# Antibody Fv variants against a DUF397 domain-containing protein

Target, DUF397 domain-containing protein: MTAPEFLTFVRHVDGLRYHFERCGERNGRPAYRRSDGNVWCVWSSAEGWHCEGSDGVVNSRPVGSHGGGLAPPATVWRSFKNGRSYLYDVRFPAPEA

Starting Fv, numbered sequentially along each chain: VH: QVQLQESGPGLVKPSETLSLTCTVSGFTDDYSIYHWVRQAPGKGLEWLGVIFGDGKTYYNTPFTSRLTISVDTSKNQFSLKLSSVTAADTAVYYCARGRGFRMRHWGQGTLVTVSS VL: EIVLTQSPDFQSVTPKEKVTITCRASQSVNNLLHWYQQKPDQSPKLLIKHATKLLSGIPSRFSGSGSGTDFTLTINSLEAEDAATYYCQQSKSYPWTFGQGTKLEIK

Structure prediction before any mutation:
């Protein structure tokens, strides 16, 4: 199975979308960069699949058990920002032709 | 096939606002990223800014105070307004679209001349 | 801001020759470097994404290489229709930037 080229985080409360593109690898798995900055969706042995800023601080994780798959889980994720928590659906848009 | 077409006035007076619209036809989706790029006569390409389908924007540094990019997904259109223009803003203006951070589909471009 | 410097600015070339155009970034852009072709009086056309990945429909005589700061576009056997201006573009950091362009003309 080929890892998806793109990810989209869709916020539950209002449908706000964040877009990520596959940009290389980290720890033997695809690494994804968010279009609006240096937020990365990556895998590590310590954190599993997660998002982090350029400072390495984890700001989003999949909710529940999700194993160590070769791609980010297409499931619900939780993000923390400024003392608040948000839920997102993670989806795999079709590849760019 | 996705097609883009720029429209708007080809002549704008100094100090006024340059206003262009890009009409997108063919298949589009919620994940599209829309750009404006310009090219002064005989010069290279200059990226102006980007808008996402949800309205989020990023502008090139020299333009942050003068440039507004907007999108109307119900009309499949996105727009550029550049205020306080001078002769230095004379250029061919291109709209472009992609789902990544590069411009896969381009309009044909429209020349805008800033002149008294 | 990341500055992209292309070499050469201009090159007069003979059909069937191998042509090499370089792009040097002022800081690392990883593989987030893309190549465009612009023929006279036409819109730019994306040729290569992510330094090396040729877009569908682009002739196989085009190839890209490099990572980090040094990138190369190669045309392995030049065709007359390849006379154009070529631009590199980075998407590592806002603002996106283009190189100044490399114009190829046929002798």
């Amino acid at each position: 199975m080929t890892a998806p080229e793109f990810l989209t985080f869709v916020r539950h409360v209002d449908g706000l979308r964040y877009h990520f593109e596959r940009c290389g690898e980290r720890n033997g798995r695809p690494a994804y960069r968010r279009s609006d900055g240096n937020v990365w969706c990556v895998w590590s042995s310590a954190e599993g699949w997660h998002c982090e800023g350029s400072d390495g601080v984890v700001n989003s994780r999949p909710v529940g058990s999700h194993g160590g798959g070769l791609a980010p889980p297409a499931t619900v994720w939780r993000s923390f920002k400024n003392g608040r928590s948000y839920l997102y659906d993670v989806r795999f848009p079709a590849p760019e032709a | 096939q996705v097609q883009l077409q720029e429209s708007g006035p080809g002549l704008v007076k100094p100090s006024e606002t340059l206003s262009l619209t890009c009409t997108v036809s063919g298949f589009t989706d919620d994940y599209s990223i829309y750009h404006w790029v310009r090219q002064a006569p005989g010069k290279g390409l200059e990226w102006l800014g980007v808008i996402f389908g949800d309205g989020k924007t990023y502008y090139n540094t020299p333009f942050t105070s003068r440039l507004t990019i907007s999108v109307d997904t119900s009309k499949n259109q996105f727009s550029l307004k550049l205020s306080s223009v001078t002769a230095a803003d004379t250029a061919v203006y291109y709209c472009a679209r992609g789902r990544g951070f590069r411009m896969r589909h381009w309009g044909q471009g429209t020349l805008v001349t800033v002149s008294s | 801001e990341i500055v992209l410097t292309q070499s050469p600015d201009f090159q007069s070339v003979t059909p069937k020759e191998k042509v090499t155009i370089t792009c040097r970034a002022s800081q690392s852009v990883n593989n987030l470097l893309h190549w465009y072709q612009q023929k006279p009086d036409q819109s730019p056309k994306l040729l290569i994404k992510h330094a090396t990945k040729l877009l569908s429909g682009i002739p196989s005589r085009f190839s890209g290489s490099g990572s980090g700061t040094d990138f190369t576009l190669t045309i392995n056997s030049l065709e007359a229709e390849d006379a154009a201006t070529y631009y590199c573009q980075q998407s590592k950091s806002y603002p996106w930037t283009f190189g100044q362009g490399t114009k190829l003309e046929i002798k």

All structures here were predicted, and the outcomes were computed from their interfaces rather than measured.

## 1. VH F52L and VH R99V

VH F52, in CDR-H2, lay against target H19 and S35. VH R99, in CDR-H3, rested on target F6 and hydrogen-bonded to A94, P95 and E96. With leucine at 52 and valine at 99, the design ranked higher and became the parent.

The pose shifted, placing VH L52 against target S35 and D36, and VH V99 against target F6, P95 and E96. VH Y31 left target T8 and reached P95, while VH I33 met target H19. Smaller nonpolar side chains may have let the loops settle better, but neither mutation was tested alone.

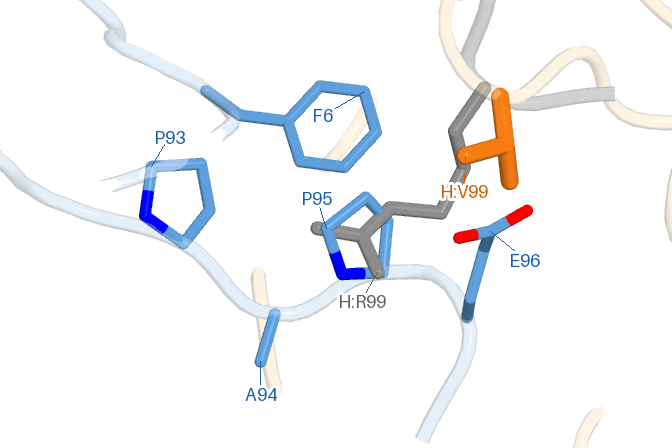
VH R99V near target F6 and P93 to E96, with the old side chain gray, the new one orange and target residues blue. These views use one predicted model apiece and draw its polar contacts as dashes; the text follows the consensus of the predictions, so the two can differ.

## 2. VH Y31E

Glutamate replaced the CDR-H1 tyrosine that lay against target H19, P93 and P95. Predicted binding was weaker, and the parent was kept.

VH E31 still touched target H19 and formed a hydrogen bond to it, but the proline contacts were gone. A broad aromatic ring probably suited those nonpolar surfaces better than a carboxylate did.

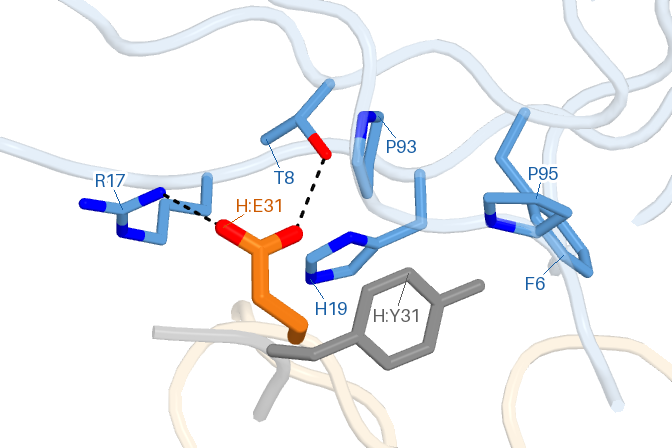
VH Y31E with target F6, T8, R17, H19, P93 and P95.

## 3. VH G100E

VH G100, in CDR-H3, only grazed target F6 and E21. With glutamate there, the design ranked far below the parent.

The complex could not be modelled reliably, so the new contacts were unknown. A side chain may have crowded the site, disturbed a turn that needed glycine, or brought negative charge too near target E21.

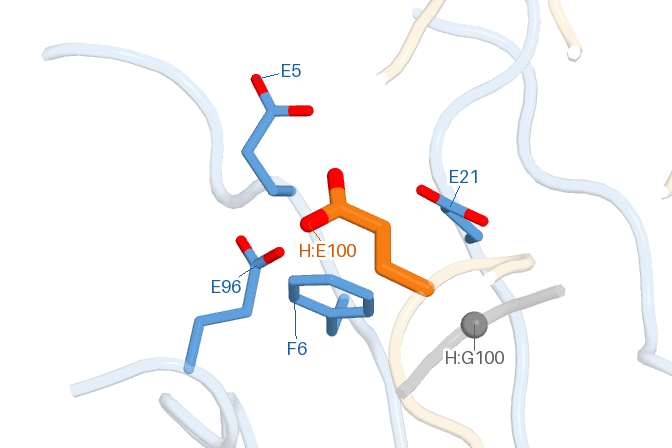
VH G100E laid onto the parent's pose, with target E5, F6, E21 and E96.

## 4. VH G100D

The same glycine beside target F6 and E21 became aspartate, a shorter acid. Predicted binding fell sharply, and glycine stayed.

Again no dependable pose emerged. Since both replacements were acidic, charge repulsion could not be separated from a need for glycine's size or flexibility.

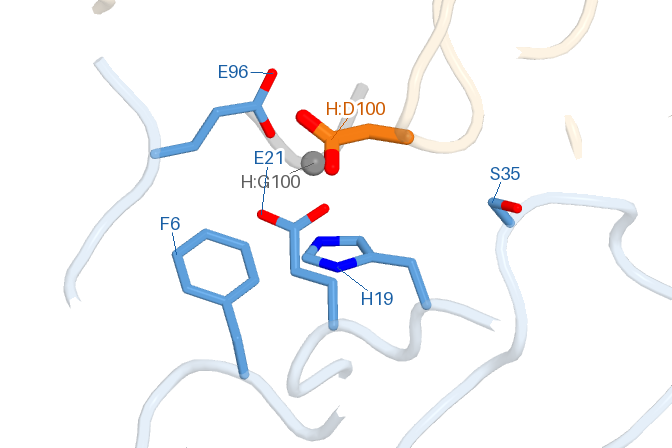
VH G100D with target F6, H19, E21, S35 and E96.

## 5. VH D54E and VH R102L

VH D54, in CDR-H2, touched target L16 and Y18 and shared a backbone hydrogen bond with R17. VH R102, in CDR-H3, formed salt bridges with target E21 and E96. Changing them to glutamate and leucine gave a design that ranked far lower and was dropped.

Its placement on the target was uncertain. The longer acid may have fitted poorly, or leucine may have been ill suited to an acidic patch, but their effects could not be told apart.

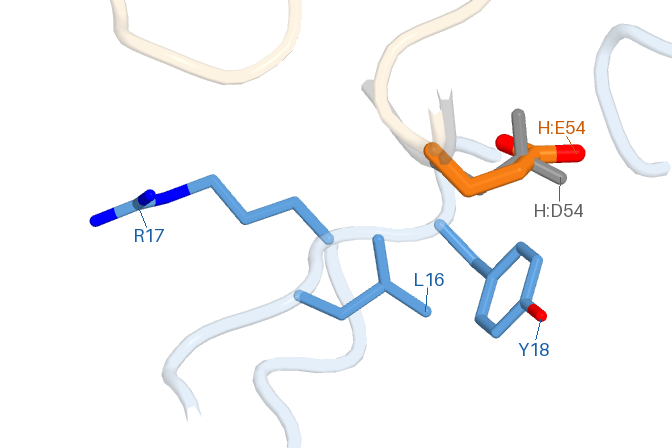
VH D54E with target L16, R17 and Y18.

## 6. VL K92N

Asparagine replaced a CDR-L3 lysine that made only slight contact with target R33. Predicted binding was stronger, and the mutation was carried forward.

VL N92 hydrogen-bonded to target R33 through both backbone and side chain, and VH F101 gained contact with target C23. A neutral amide was probably a better neighbour for arginine than another positive charge.

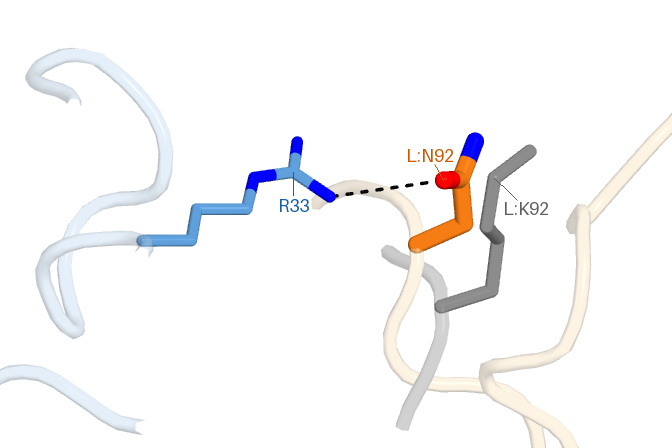
VL K92N with target R33.

## 7. VH D54N

VH D54, still against target L16 and Y18 and bonded to the R17 backbone, was changed to its amide counterpart. The design ranked far below the new parent.

VH N54 retained only the contact with target L16, and VH L52 came away from target S35. CDR-H2 appeared to sit less snugly along the target strand, although the contacts did not show why so small a change would move it.

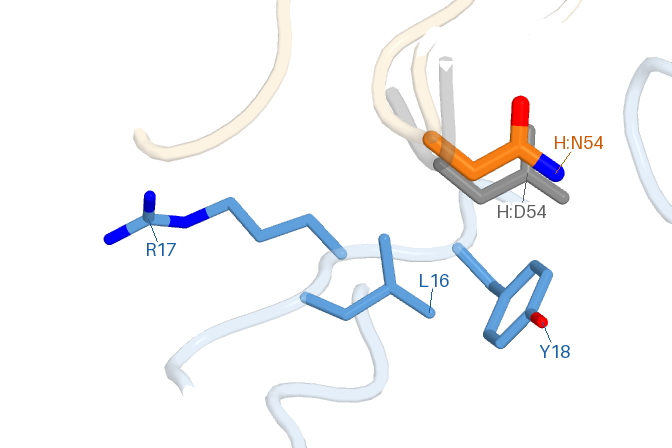
VH D54N with target L16, R17 and Y18.

## 8. VH Y31N and VH R104M

In the parent, VH Y31 nestled among target F6, H19, P93 and P95, while VH R104 in CDR-H3 just brushed target E96. With asparagine at 31 and methionine at 104, predicted binding was much weaker, and neither was kept.

No trustworthy pose was obtained. Losing the ring was a plausible cost, as in design 2, but removing a positive charge near target E96 could also have mattered.

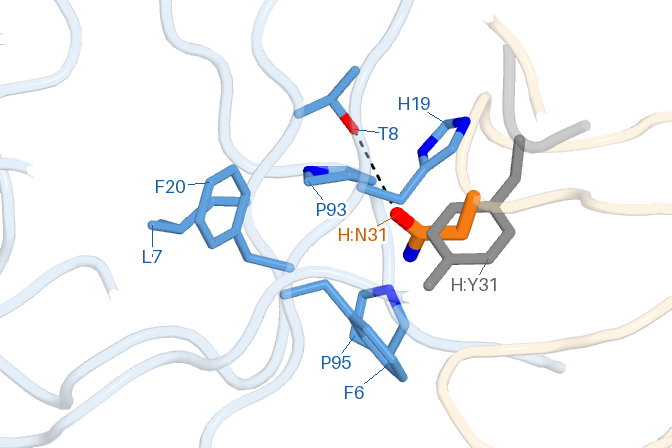
VH Y31N with target F6, L7, T8, H19, F20, P93 and P95.

## 9. VH R102H

Histidine took the place of the arginine that paired with target E21 and E96. This design ranked far lower than the parent.

The salt bridges disappeared, and VH H102 scarcely reached target E21. VH Y31 and VH V99 also lost target P95. The ring may have fitted awkwardly in CDR-H3; this mutation alone could not show whether the missing charge mattered.

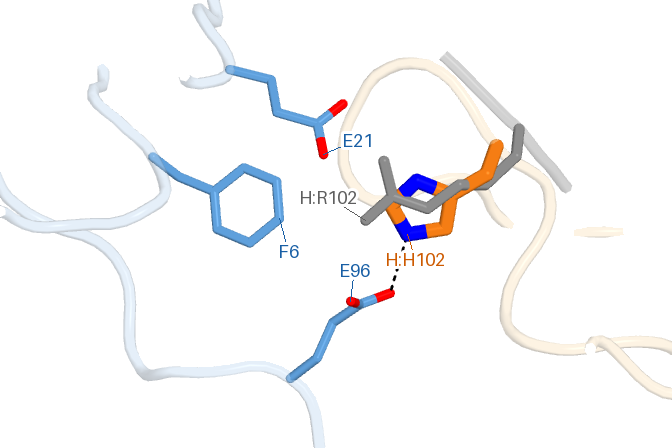
VH R102H with target F6, E21 and E96.

## 10. VH I33N

VH I33, in CDR-H1, leaned on target H19. Asparagine there made predicted binding much weaker, so isoleucine was retained.

VH N33 had no consistent contact with the target. The backbone hydrogen bonds from VH S32 to target H19 and from VH D54 to target R17 were lost too. Isoleucine probably supplied nonpolar packing that helped position both CDR-H1 and CDR-H2.

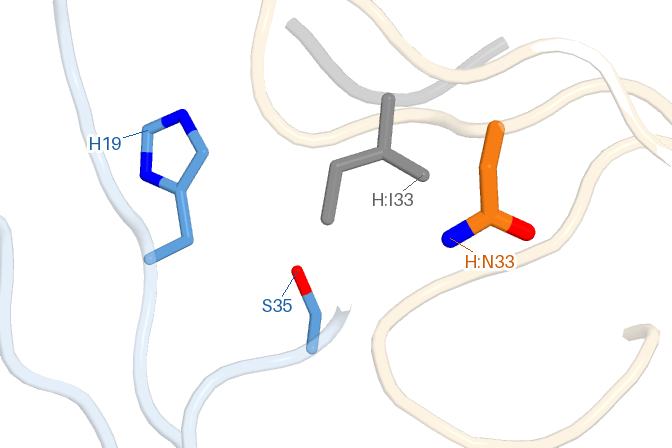
VH I33N with target H19 and S35.

## 11. VH R102S

The arginine bridging target E21 and E96 was cut back to serine. The ranking was essentially unchanged, and the parent stayed.

VH S102 made no lasting target contact, but new salt bridges joined VH R97 to target E96 and VL K49 to target E5 and E21. These neighbours may have covered for the arginine. The replacement bridges to target E21 and E96 had not appeared with histidine, which could explain the different outcomes.

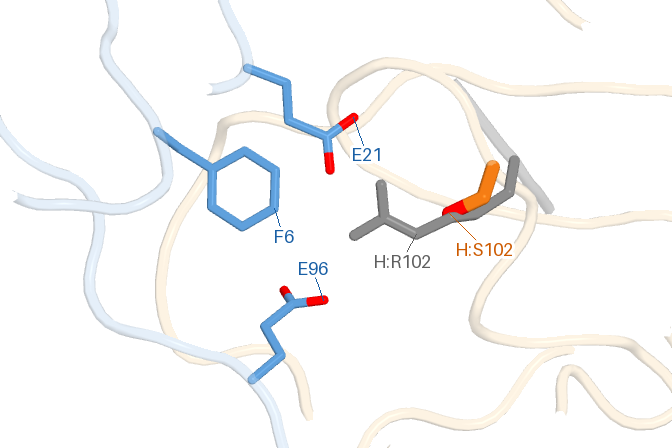
VH R102S with target F6, E21 and E96.

## 12. VH D30Q and VH D54Y

VH D30, in CDR-H1, formed salt bridges with target R17 and R91, and VH D54 lay along target L16 to Y18. With glutamine at 30 and tyrosine at 54, the design ranked about level with the parent and was not adopted.

VH Q30 lost the salt bridges but stayed against target R17 and hydrogen-bonded to it. VH Y54 kept target L16 and Y18, trading the R17 backbone bond for a hydrogen bond to D36. The new bonds may have offset the losses. Neither acid was indispensable in this combination, though the separate effects were unknown.

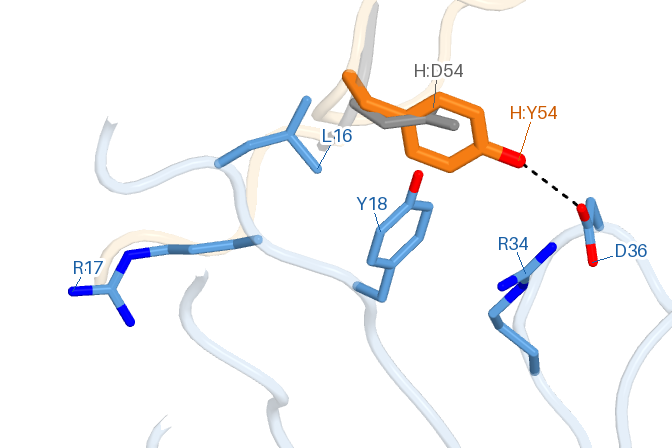
VH D54Y with target L16, R17, Y18, R34 and D36.

## 13. VH R104K

VH R104, in marginal contact with target E96, became lysine. Predicted binding was far weaker than the parent's.

VH K104 hydrogen-bonded to the target A97 backbone, but VH Y31 lost target P95, VH L52 lost target S35, and VH D54 lost its bond to target R17. Positive charge alone was evidently insufficient, and arginine's broader head group may have helped maintain the pose.

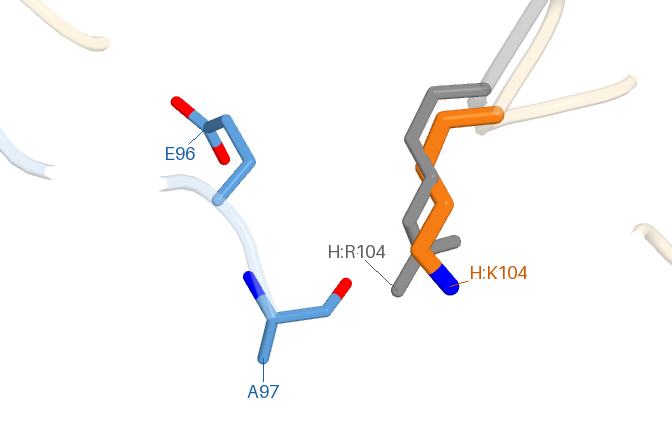
VH R104K with target E96 and A97.

## 14. VH I33L

The isoleucine against target H19 was exchanged for its isomer, leucine. The design ranked far lower and was set aside.

VH L33 touched target S35 instead, while VH L52 lost that contact. The backbone bonds lost in design 10 were missing again. Together, these results suggested that isoleucine's shape mattered beyond its nonpolar character.

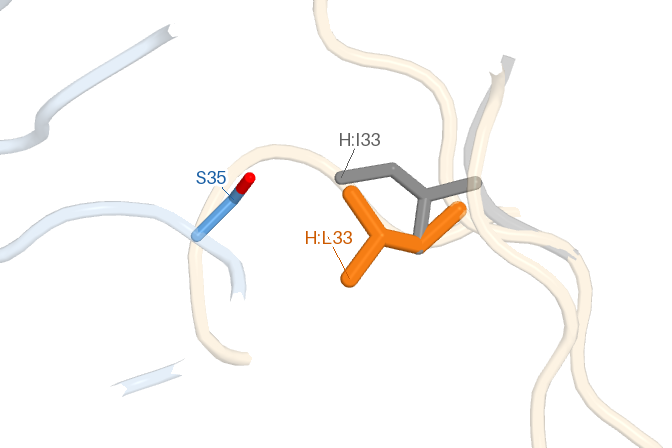
VH I33L with target S35, the parent laid onto the new pose.

## 15. VH D29H

Histidine replaced a CDR-H1 aspartate that sat against target P95. A large drop in predicted binding followed, and aspartate stayed.

VH H29 only skimmed target A94. VH Y31 also lost target P95, and VH S32 lost its backbone bond to target H19. The bulkier ring may have unsettled CDR-H1 beside the target's C-terminal tail.

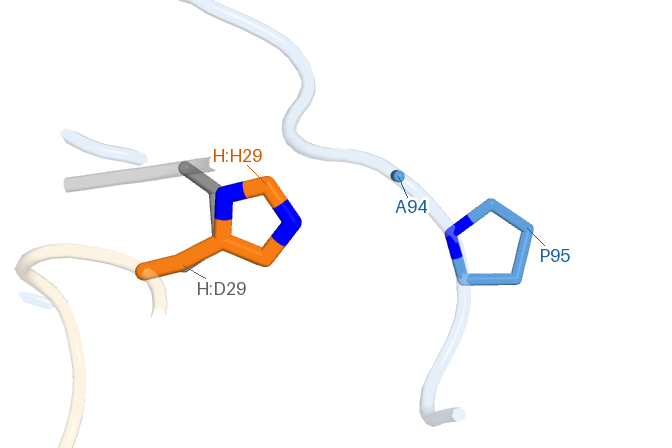
VH D29H with target A94 and P95.

## 16. VH D30F

VH D30, the partner of target R17 and R91, became phenylalanine. The design placed far below the parent.

VH F30 left the arginines, touched target P93 and made a backbone hydrogen bond to target H19. VH D54 also lost its bond to target R17. Given the glutamine in design 12, this position probably favored a polar group able to engage target R17.

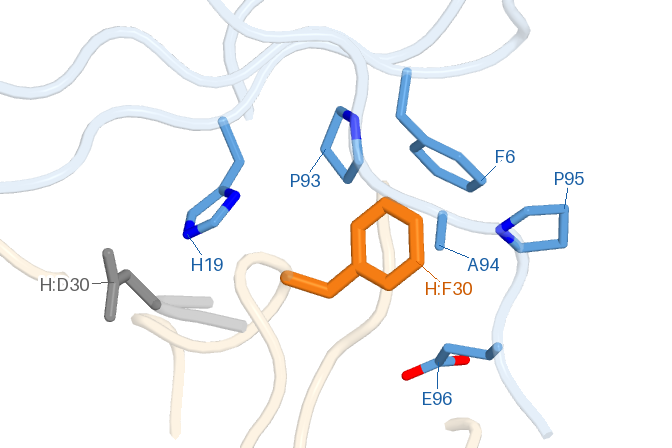
VH D30F with target F6, H19 and P93 to E96, the parent laid onto the new pose.

## 17. VH H105E

VH H105, in CDR-H3, lightly touched target P95 and A97. Glutamate there ranked lower, leaving the parent in place.

VH E105 found no stable partner on the target. VH Y31 lost target P95, and VH I33 lost target H19. An added acid may have been unfavorable near a tail that already carried target E96.

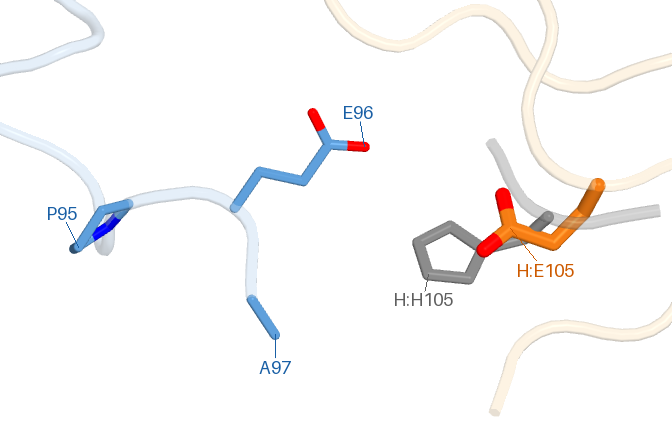
VH H105E with target P95, E96 and A97.

## 18. VH Y58F

VH Y58, in CDR-H2, rested against target D36, and the mutation removed its hydroxyl. Predicted binding was stronger, and the change was kept.

VH F58 preserved the ring contact. VH K56 gained a salt bridge with target D36, although it also approached the positive charge of target R34. The hydroxyl seemed dispensable, and its removal may have eased the lysine's approach to the aspartate.

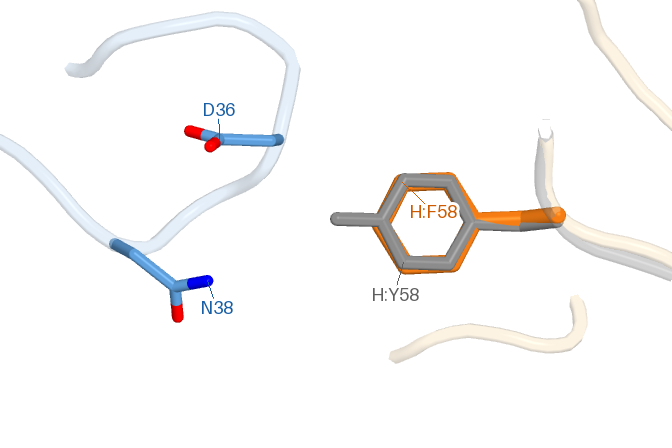
VH Y58F with target D36 and N38.

## The best design and what the target favors

Design 18 was the best overall and ranked far above the start. It carried VH F52L, VH Y58F, VH R99V and VL K92N.

Final Fv: VH: QVQLQESGPGLVKPSETLSLTCTVSGFTDDYSIYHWVRQAPGKGLEWLGVILGDGKTFYNTPFTSRLTISVDTSKNQFSLKLSSVTAADTAVYYCARGVGFRMRHWGQGTLVTVSS VL: EIVLTQSPDFQSVTPKEKVTITCRASQSVNNLLHWYQQKPDQSPKLLIKHATKLLSGIPSRFSGSGSGTDFTLTINSLEAEDAATYYCQQSNSYPWTFGQGTKLEIK

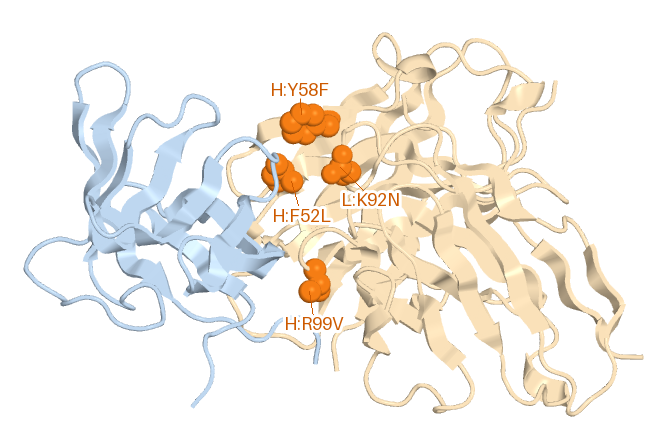
The final complex, with the target pale blue, the binder pale orange and side chains that differ from the start as orange spheres.

Along the target strand from L16 to H19, the predictions favored a close fit of CDR-H1 and CDR-H2. That meant an aromatic ring at VH 31 among target F6, H19, P93 and P95, isoleucine at VH 33, and a polar or acidic partner for target R17 at VH 30. Aspartate suited VH 29 and VH 54, though tyrosine at VH 54 was tolerated alongside VH D30Q.

Around target R33 to D36, they favored a neutral amide at VL 92 and phenylalanine at VH 58, with VH F101 spanning target E21, C23 and R33 to S35. Leucine at VH 52 and valine at VH 99 were supported only as a pair. Near target E21 and E96, the preferred residues were glycine at VH 100, arginine at VH 104 and histidine at VH 105. VH 102 accepted arginine or serine, the latter apparently because other basic residues took over.

The predictions disfavored acids at VH 31, 100 and 105, phenylalanine at VH 30, asparagine at VH 33, and histidine at VH 29 or 102. Chemical similarity was no safeguard: VH I33L, VH D54N and VH R104K each greatly weakened predicted binding.